The binder covered a largely hydrophobic surface on head-to-tail connector protein FII from an unclassified Caudoviricetes virus, where the target's N-terminal helix lay beside several strands and an aromatic-rich segment. Charged side chains lined the rim.

Target sequence: MTEYSSAIALAKRLITKKGRKNVSAYRPGASAPQDPARPWKLDGAPVADQLLASGMNVVFLDIRSSIGFLGQFGFEVSFRSRVENPDSLMPGSTAVAYIIPEQLGAARLQPEDLLLAGSTRYTVMRCDALQPGDELIMFVAQLKE

The starting design was a 70-residue minibinder with an N-terminal loop and two helices: SNFNFSNFNSDSYERFMIEALEYLEASYEYEEAKKYSKDPKKIEKARKIFEYRKRKFEEIAKKVRKEANQ

The two are predicted to dock like this:
């Protein structure tokens, strides 16, 4: 039925087979003001980190191994979002994560979110969807360790 | 850029996505070979596959871009 069913299946197979297991995603908590009349004073109870997903299989590659892919992925993002000159590489990124969309459910990664893979902690710099038409194939997240 | 959706070939775009994923797999295999293999022949084989997949992906990407601009 779907035009991209082969690409979706290949992405799932690759990431499931080759990916790091038991990867978690979190959104960091922030301190809040205790007194609403003094919003600049962040002395309230700390807000706990929000678990976004757990038990994920995720492929991580060094940013240099992904440069060619990210260059052509920037074309895809530009085509779909009508951005004339997208910057496909975030300065400071050291790795790229490739993520099966179903593993995130409704959650969407944003800058400053965290990925934990074993003892390694990555900060998300940006997360883009590889999504031709209505068919979401995978997420591509640029990371800093 | 001037994209013309009426000329867009969806079969080419599926091939673009498949080649992107094959290139990704080859990138992963080459990175693993460089990190963990002690056999220079395995590393060189993985490098050749990676370079082949990179070239194929770049070729289909050029075709898709050209078709999108017609």
């Amino acid at each position: 039925m779907t035009e991209y069913s082969s690409a979706i299946a290949l992405a799932k197979r690759l990431i499931t087979k080759k990916g790091r297991k038991n990867v978690s995603a979190y959104r960091p908590g922030a301190s809040a003001p205790q007194d609403p009349a003094r919003p600049w004073k962040l002395d309230g109870a700390p807000v706990a980190d929000q678990l976004l997903a757990s038990g994920m299989n995720v492929v991580f590659l060094d940013i240099r191994s992904s440069i060619g892919f990210l260059g052509q992925f920037g074309f895809e993002v530009s085509f779909r979002s009508r951005v004339e000159n997208p910057d496909s590489l975030m300065p400071g990124s050291t790795a790229v994560a490739y993520i099966i969309p179903e593993q995130l459910g409704a959650a969407r990664l944003q800058p400053e979110d965290l990925l934990l893979a074993g003892s390694t902690r990555y900060t998300v710099m940006r997360c883009d969807a590889l999504q031709p038409g209505d068919e979401l194939i995978m997420f591509v997240a640029q990371l800093k360790e | 850029s001037n994209f013309n959706f009426s000329n867009f070939n969806s079969d080419s775009y599926e091939r673009f996505m498949i080649e992107a994923l094959e290139y990704l797999e080859a990138s992963y295999e080459y990175e693993e070979a460089k990190k963990y293999s002690k056999d220079p022949k395995k590393i060189e084989k993985a490098r050749k596959i990676f370079e082949y997949r990179k070239r194929k992906f770049e070729e289909i990407a050029k075709k898709v871009r050209k078709e999108a601009n017609q």

All structures and binding changes described here came from computational prediction, with nothing measured at the bench. Each candidate was made from, and compared with, the working design, meaning the best one so far.

## Candidate 1: F3Y/Y13W/R65L

F3Y/Y13W/R65L was predicted to be detrimental to binding relative to the starting design. Binder F3 had touched target F79, R65 had touched target F75, and Y13 had hydrogen-bonded to target E76. The variant could not be placed reliably, so its contacts offered no explanation, and it was dropped.

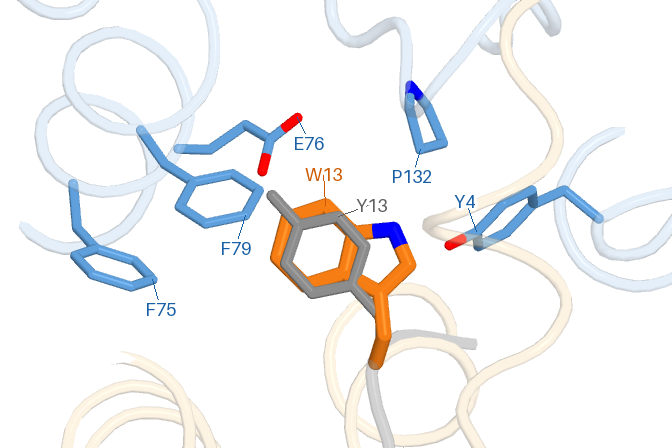
Y13W laid onto the earlier pose near target Y4, E76 and F79, with the old side chain gray, the new one orange and target residues blue. Only one of the repeated predictions is pictured each time, with dashes for its possible hydrogen bonds; the text counts only contacts that most of the models share.

## Candidate 2: S1R/I18L

S1R/I18L: essentially no change in predicted binding. Binder R1 found no lasting partner, while L18 kept isoleucine's contacts with target S6 and A7 but lost target L10. Neither edit was kept.

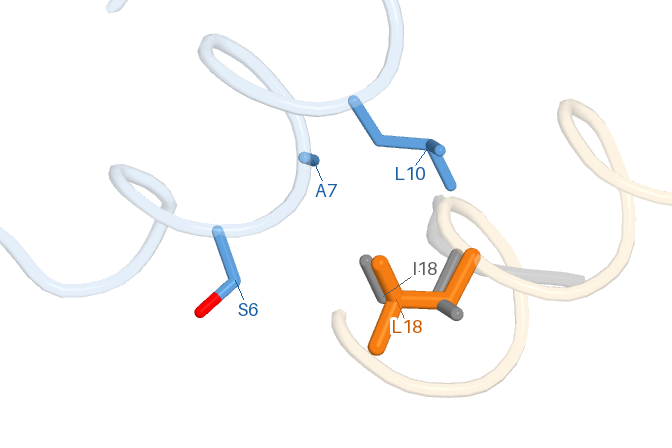
I18L beside target S6, A7 and L10.

## Candidate 3: L21F/Y28F/E29D

I'd call L21F/Y28F/E29D a winner by a wide margin in predicted binding, and it became the working design. Binder F21 retained leucine's contacts with target A7, L10, A11 and M138 and added target F73, suggesting that the larger ring filled this hydrophobic hollow better.

Lacking tyrosine's hydroxyl, binder F28 gave up a hydrogen bond to the backbone of target K18 and moved from target L61 toward L14 and V59. The shorter D29 preserved the salt bridge to target K18. No edit could be credited alone.

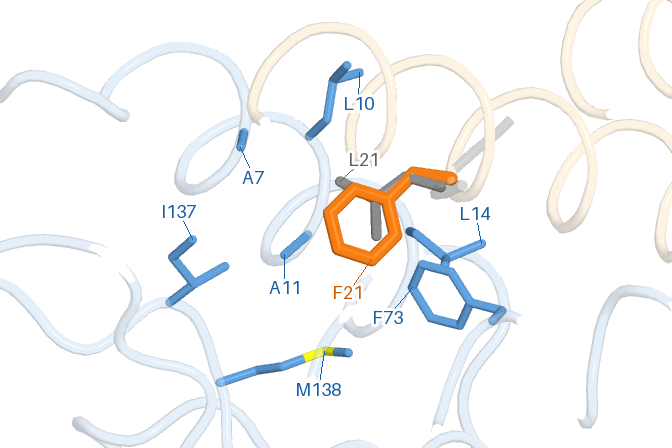
L21F among target A7, L10, A11, F73 and M138.

## Candidate 4: S10Y/I18F/F28L

S10Y/I18F/F28L was worth a look, because it impaired predicted binding. Binder Y10 lost serine's hydrogen bond to target E3, F18 left target S6 and only grazed L10, and binder L28 traded target L14 for L61. Bulky rings may have fitted poorly along the start of the target chain. The edits were discarded.

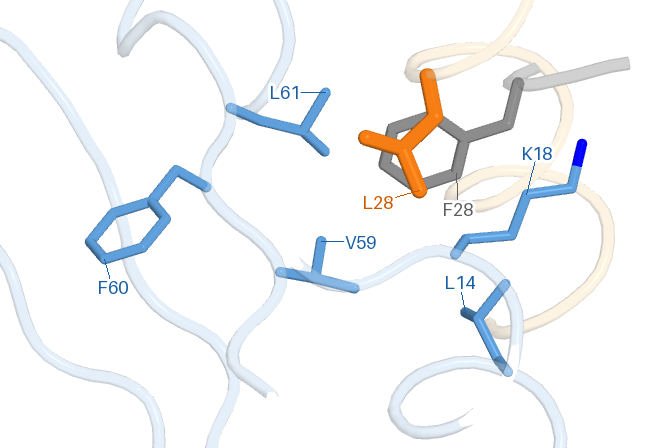
F28L beside target L14, K18, V59 and L61.

## Candidate 5: F5Y/S10A/L24W

For F5Y/S10A/L24W, the computed verdict was a severely impaired binder, which was set aside. Binder Y5 let go of target F79, and A10 could not hydrogen-bond to target E3. W24 still met target L14 and Y98, but binder A20 and F21 both lost target F73, as though the large indole had crowded it away.

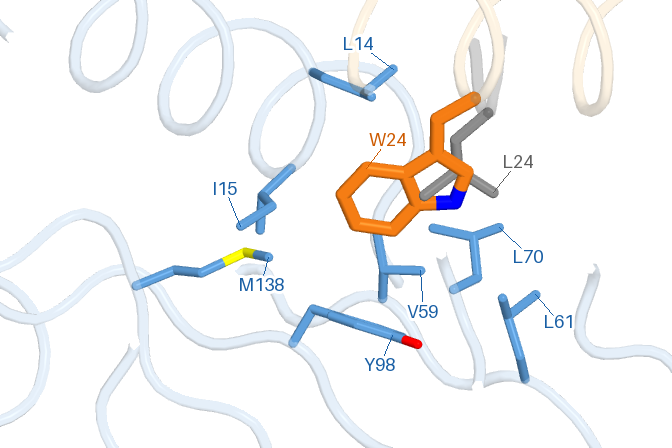
L24W among target L14, V59, Y98 and M138.

## Candidate 6: F8W/F21L/E58M

With the working design as the baseline, F8W/F21L/E58M lowered predicted affinity. In a shifted pose, binder L21 lost target A7, F73 and M138 while gaining L14. Binder M58 reached target F69, apparently too little compensation, and W8 remained without a stable partner. The working design stood.

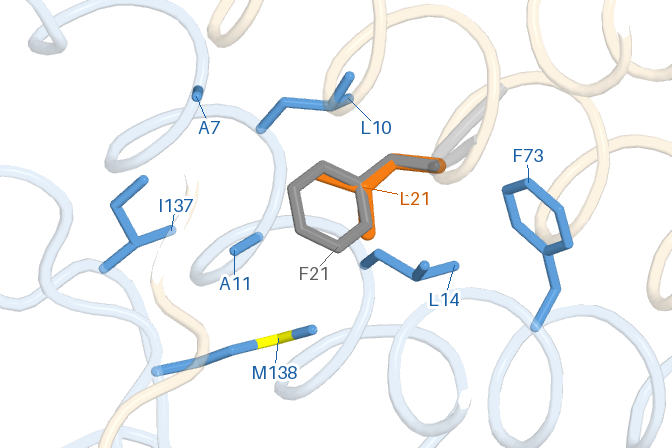
F21L among target A7, L10, L14, F73 and M138.

## Candidate 7: I18K/A61S

I18K/A61S was likely beneficial for binding, according to the prediction, and both edits were carried forward. Binder S61 hydrogen-bonded to target Q72, which alanine's methyl group could not do. K18 merely brushed target L10, where isoleucine had rested against both S6 and L10. The pose also moved, bringing binder F3 and F5 onto target F73, so the benefit may have been partly indirect.

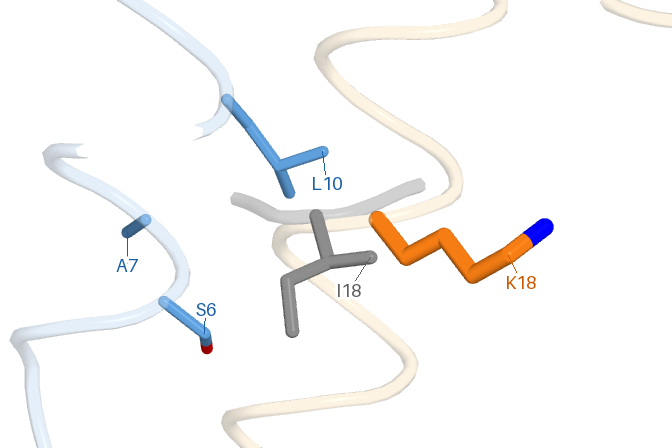
I18K beside target S6, A7 and L10.

## Candidate 8: Y13N/A20F/Y23F

Y13N/A20F/Y23F: a far worse binder in the prediction, and not retained. Binder N13 exchanged tyrosine's packing against target E3, Y4 and P132 for a hydrogen bond to Y4. Binder F23 lost target G68 and F69, while F20 added target F69 and M138. Extra bulk at position 20 apparently could not offset the losses, or contributed to them.

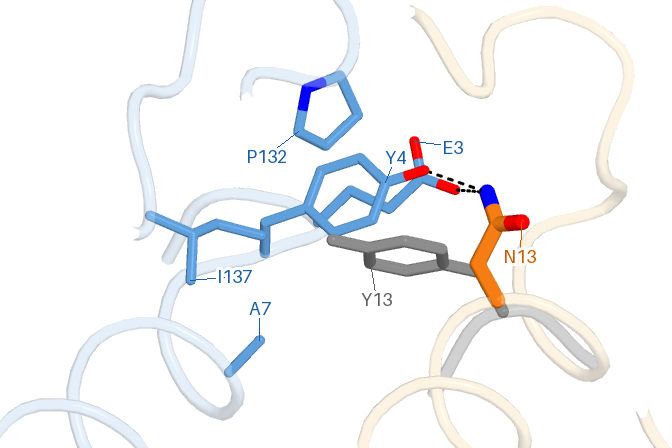
Y13N near target E3, Y4 and P132.

## Candidate 9: L24W/F28Q

I'd call L24W/F28Q a heavy loser in predicted binding, and it was rejected. No reliable pose emerged. Binder L24 had lain against target L14, F69 and Y98, and F28 against target K18 and L61. Enlarging one and making the other polar plausibly disrupted this hydrophobic patch.

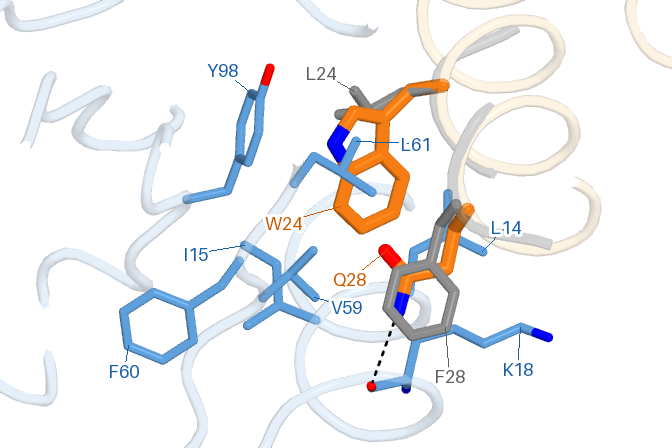
L24W/F28Q near target L14, K18, L61 and Y98.

## Candidate 10: L24V/E25K

L24V/E25K merited a look, because it sharply impaired modelled binding. The pose was again too uncertain to interpret. Binder E25 had formed salt bridges with target K17 and K18, so lysine probably introduced repulsion, while the shorter V24 may have underfilled leucine's site. Neither edit went forward.

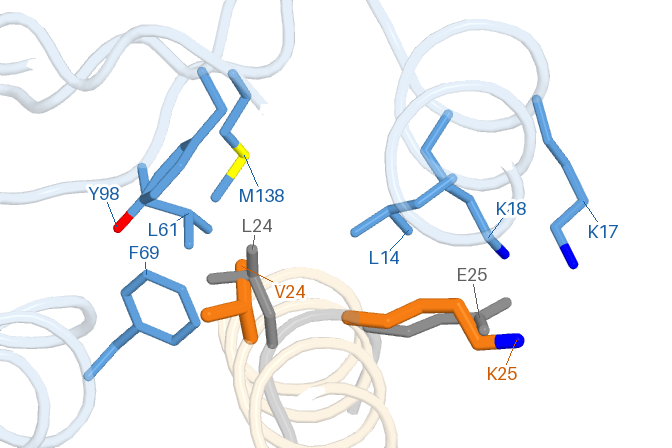
L24V/E25K laid onto the earlier pose near target L14, K17, K18 and Y98.

## Candidate 11: S10K/M17L/F57K

The computed verdict on S10K/M17L/F57K was an improved binder, which became the working design. Binder K10 formed a salt bridge with target E3, which serine had by then scarcely reached. L17 kept methionine's contacts with target A7 and F73 and added Y4. Binder K57 hydrogen-bonded to target Q72, where phenylalanine had only packed, and also touched target F69.

The pose shifted, and the backbone of binder N2 gained hydrogen bonds to target E76 and D128. Lysine's long chain and charged tip plausibly suited both rim sites, though the individual contributions remained unresolved.

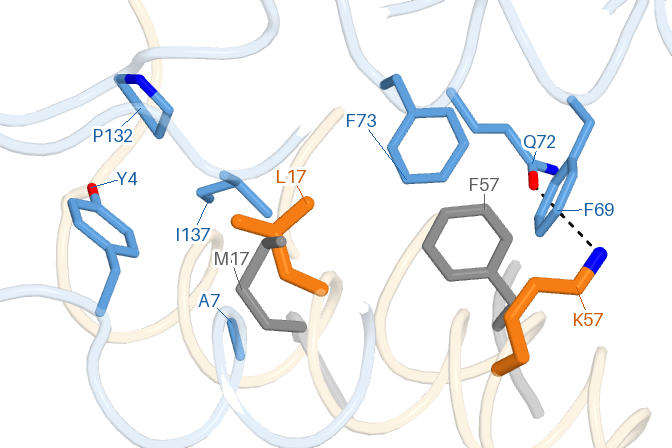
M17L/F57K with target Y4, A7, F69, Q72 and F73.

## Candidate 12: F5Y/F8Y/L17A

Against the new baseline, F5Y/F8Y/L17A greatly lowered expected affinity and was dropped. Binder A17 lost target Y4 and A7, probably leaving a cavity. In the binder's loop, Y5 lost target L130, Y8 lost target G74, and the backbone hydrogen bonds of N2 disappeared.

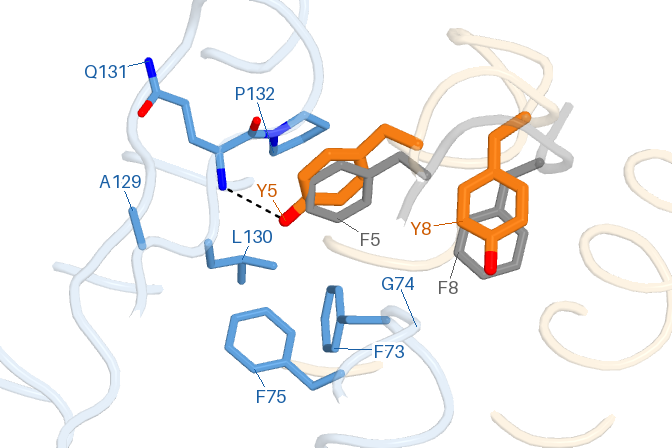
F5Y/F8Y near target G74, L130, Q131 and P132.

## Candidate 13: Y13F/E14I/K18M

Y13F/E14I/K18M was predicted to be detrimental to binding relative to the working design, which stayed in place. Binder F13 and I14 lacked the polar groups that had hydrogen-bonded to the target backbone at F73 and Y4, respectively. M18 touched the same target residues as lysine. The pose moved, suggesting that those bonds had helped position the helix.

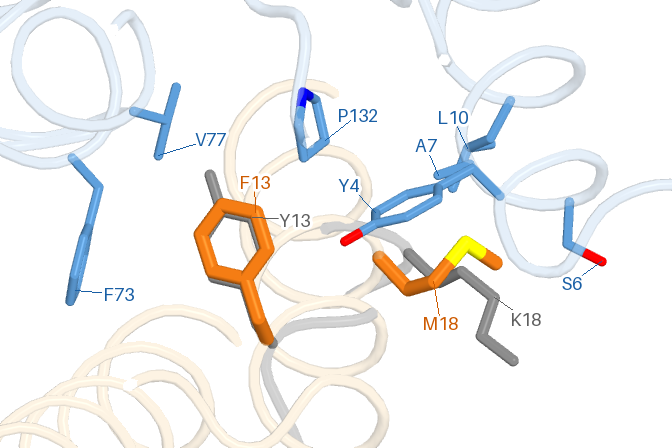
Y13F/K18M with target Y4, S6, L10, F73 and V77.

## Candidate 14: N4T/E22W/L24V

N4T/E22W/L24V: a weaker predicted binder, also discarded. Each edit gave something up as the pose shifted. Binder T4 lost asparagine's hydrogen bonds to target G74 and E76, W22 forfeited the salt bridge to target R13, and V24 no longer reached target Y98.

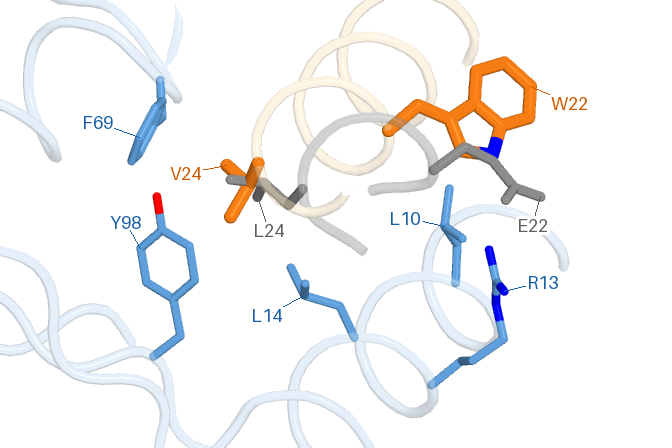
E22W/L24V beside target L10, R13, L14 and Y98.

## Candidate 15: F8I/E14I

I'd call F8I/E14I a loser in computed binding, and it was not kept. Binder I8 lost the ring's contact with target G74. I14 lay against target E3 and Y4 but could not replace glutamate's hydrogen bond to the Y4 backbone. Binder S1 and N2 also lost hydrogen bonds, suggesting a loosened loop.

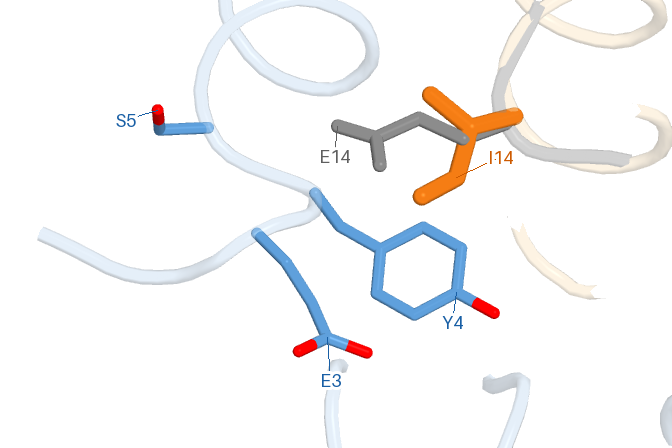
E14I beside target E3, Y4 and S5.

## Candidate 16: E14R/F21L

E14R/F21L was instructive, because it impaired predicted binding. Binder R14 gained a salt bridge to target E3 at the cost of the hydrogen bond to target Y4. L21 lost target F73 and I137, again consistent with leucine being too small for the hollow, although F21L was never tested alone. The working design was unchanged.

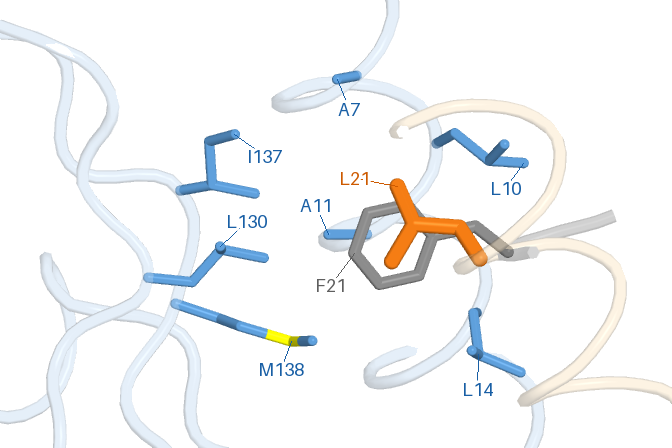
F21L among target A7, L10, A11, I137 and M138.

## Candidate 17: F5L/Y23M/E32D

For F5L/Y23M/E32D, the predicted verdict was a greatly impaired binder, and it was rejected. Binder M23 still touched target F69, and D32 kept the salt bridge to target K18 but not the packing. Binder L5 left target L130, Q131 and P132 for R80 as the pose shifted, so displacement of the loop was a plausible cause.

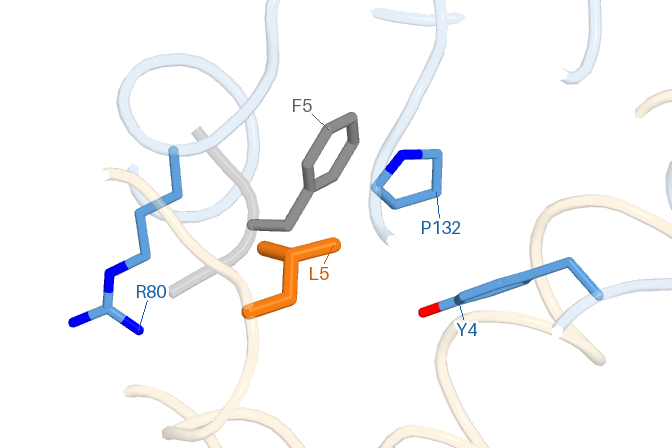
F5L near target Y4, R80 and P132, with the old binder laid onto the new pose.

## What this target wants from a binder

Candidate 11 was the best design overall, combining L21F/Y28F/E29D, I18K/A61S and S10K/M17L/F57K. It was predicted to bind far better than the start, with a confidently modelled interface.

Final sequence: SNFNFSNFNKDSYERFLKEAFEYLEASFDYEEAKKYSKDPKKIEKARKIFEYRKRKKEEISKKVRKEANQ

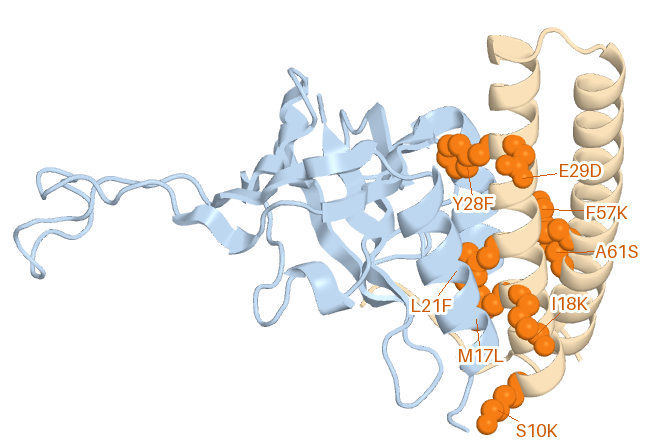
The final complex, with the target pale blue, the binder pale orange and side chains that differ from the start as orange spheres.

The predictions favored a hydrophobic stripe along the binder's first helix: leucine at 17 against target Y4, A7 and F73, phenylalanine at 21 between target A7, F73 and M138, leucine at 24 against target L14 and Y98, and phenylalanine at 28 over target V59 and L61.

Around that stripe, they favored matched polar groups. Binder K10 paired with target E3, while the acids at binder positions 22, 25, 29 and 32 faced target R13, K17 and K18. Binder Y13 and E14 hydrogen-bonded to the target backbone, and K57, E58 and S61 on the second helix converged on target Q72. In the binder's loop, F3 and F5 covered target L130, while N2 and N4 paired with the backbone of target E76 and G74.

Because edits came in groups, the warnings were inferences. The predictions disfavored candidates that shrank binder positions 17 or 21, put tryptophan or valine at 24, replaced Y13, E14 or the loop phenylalanines, or removed the acids facing the target's basic rim.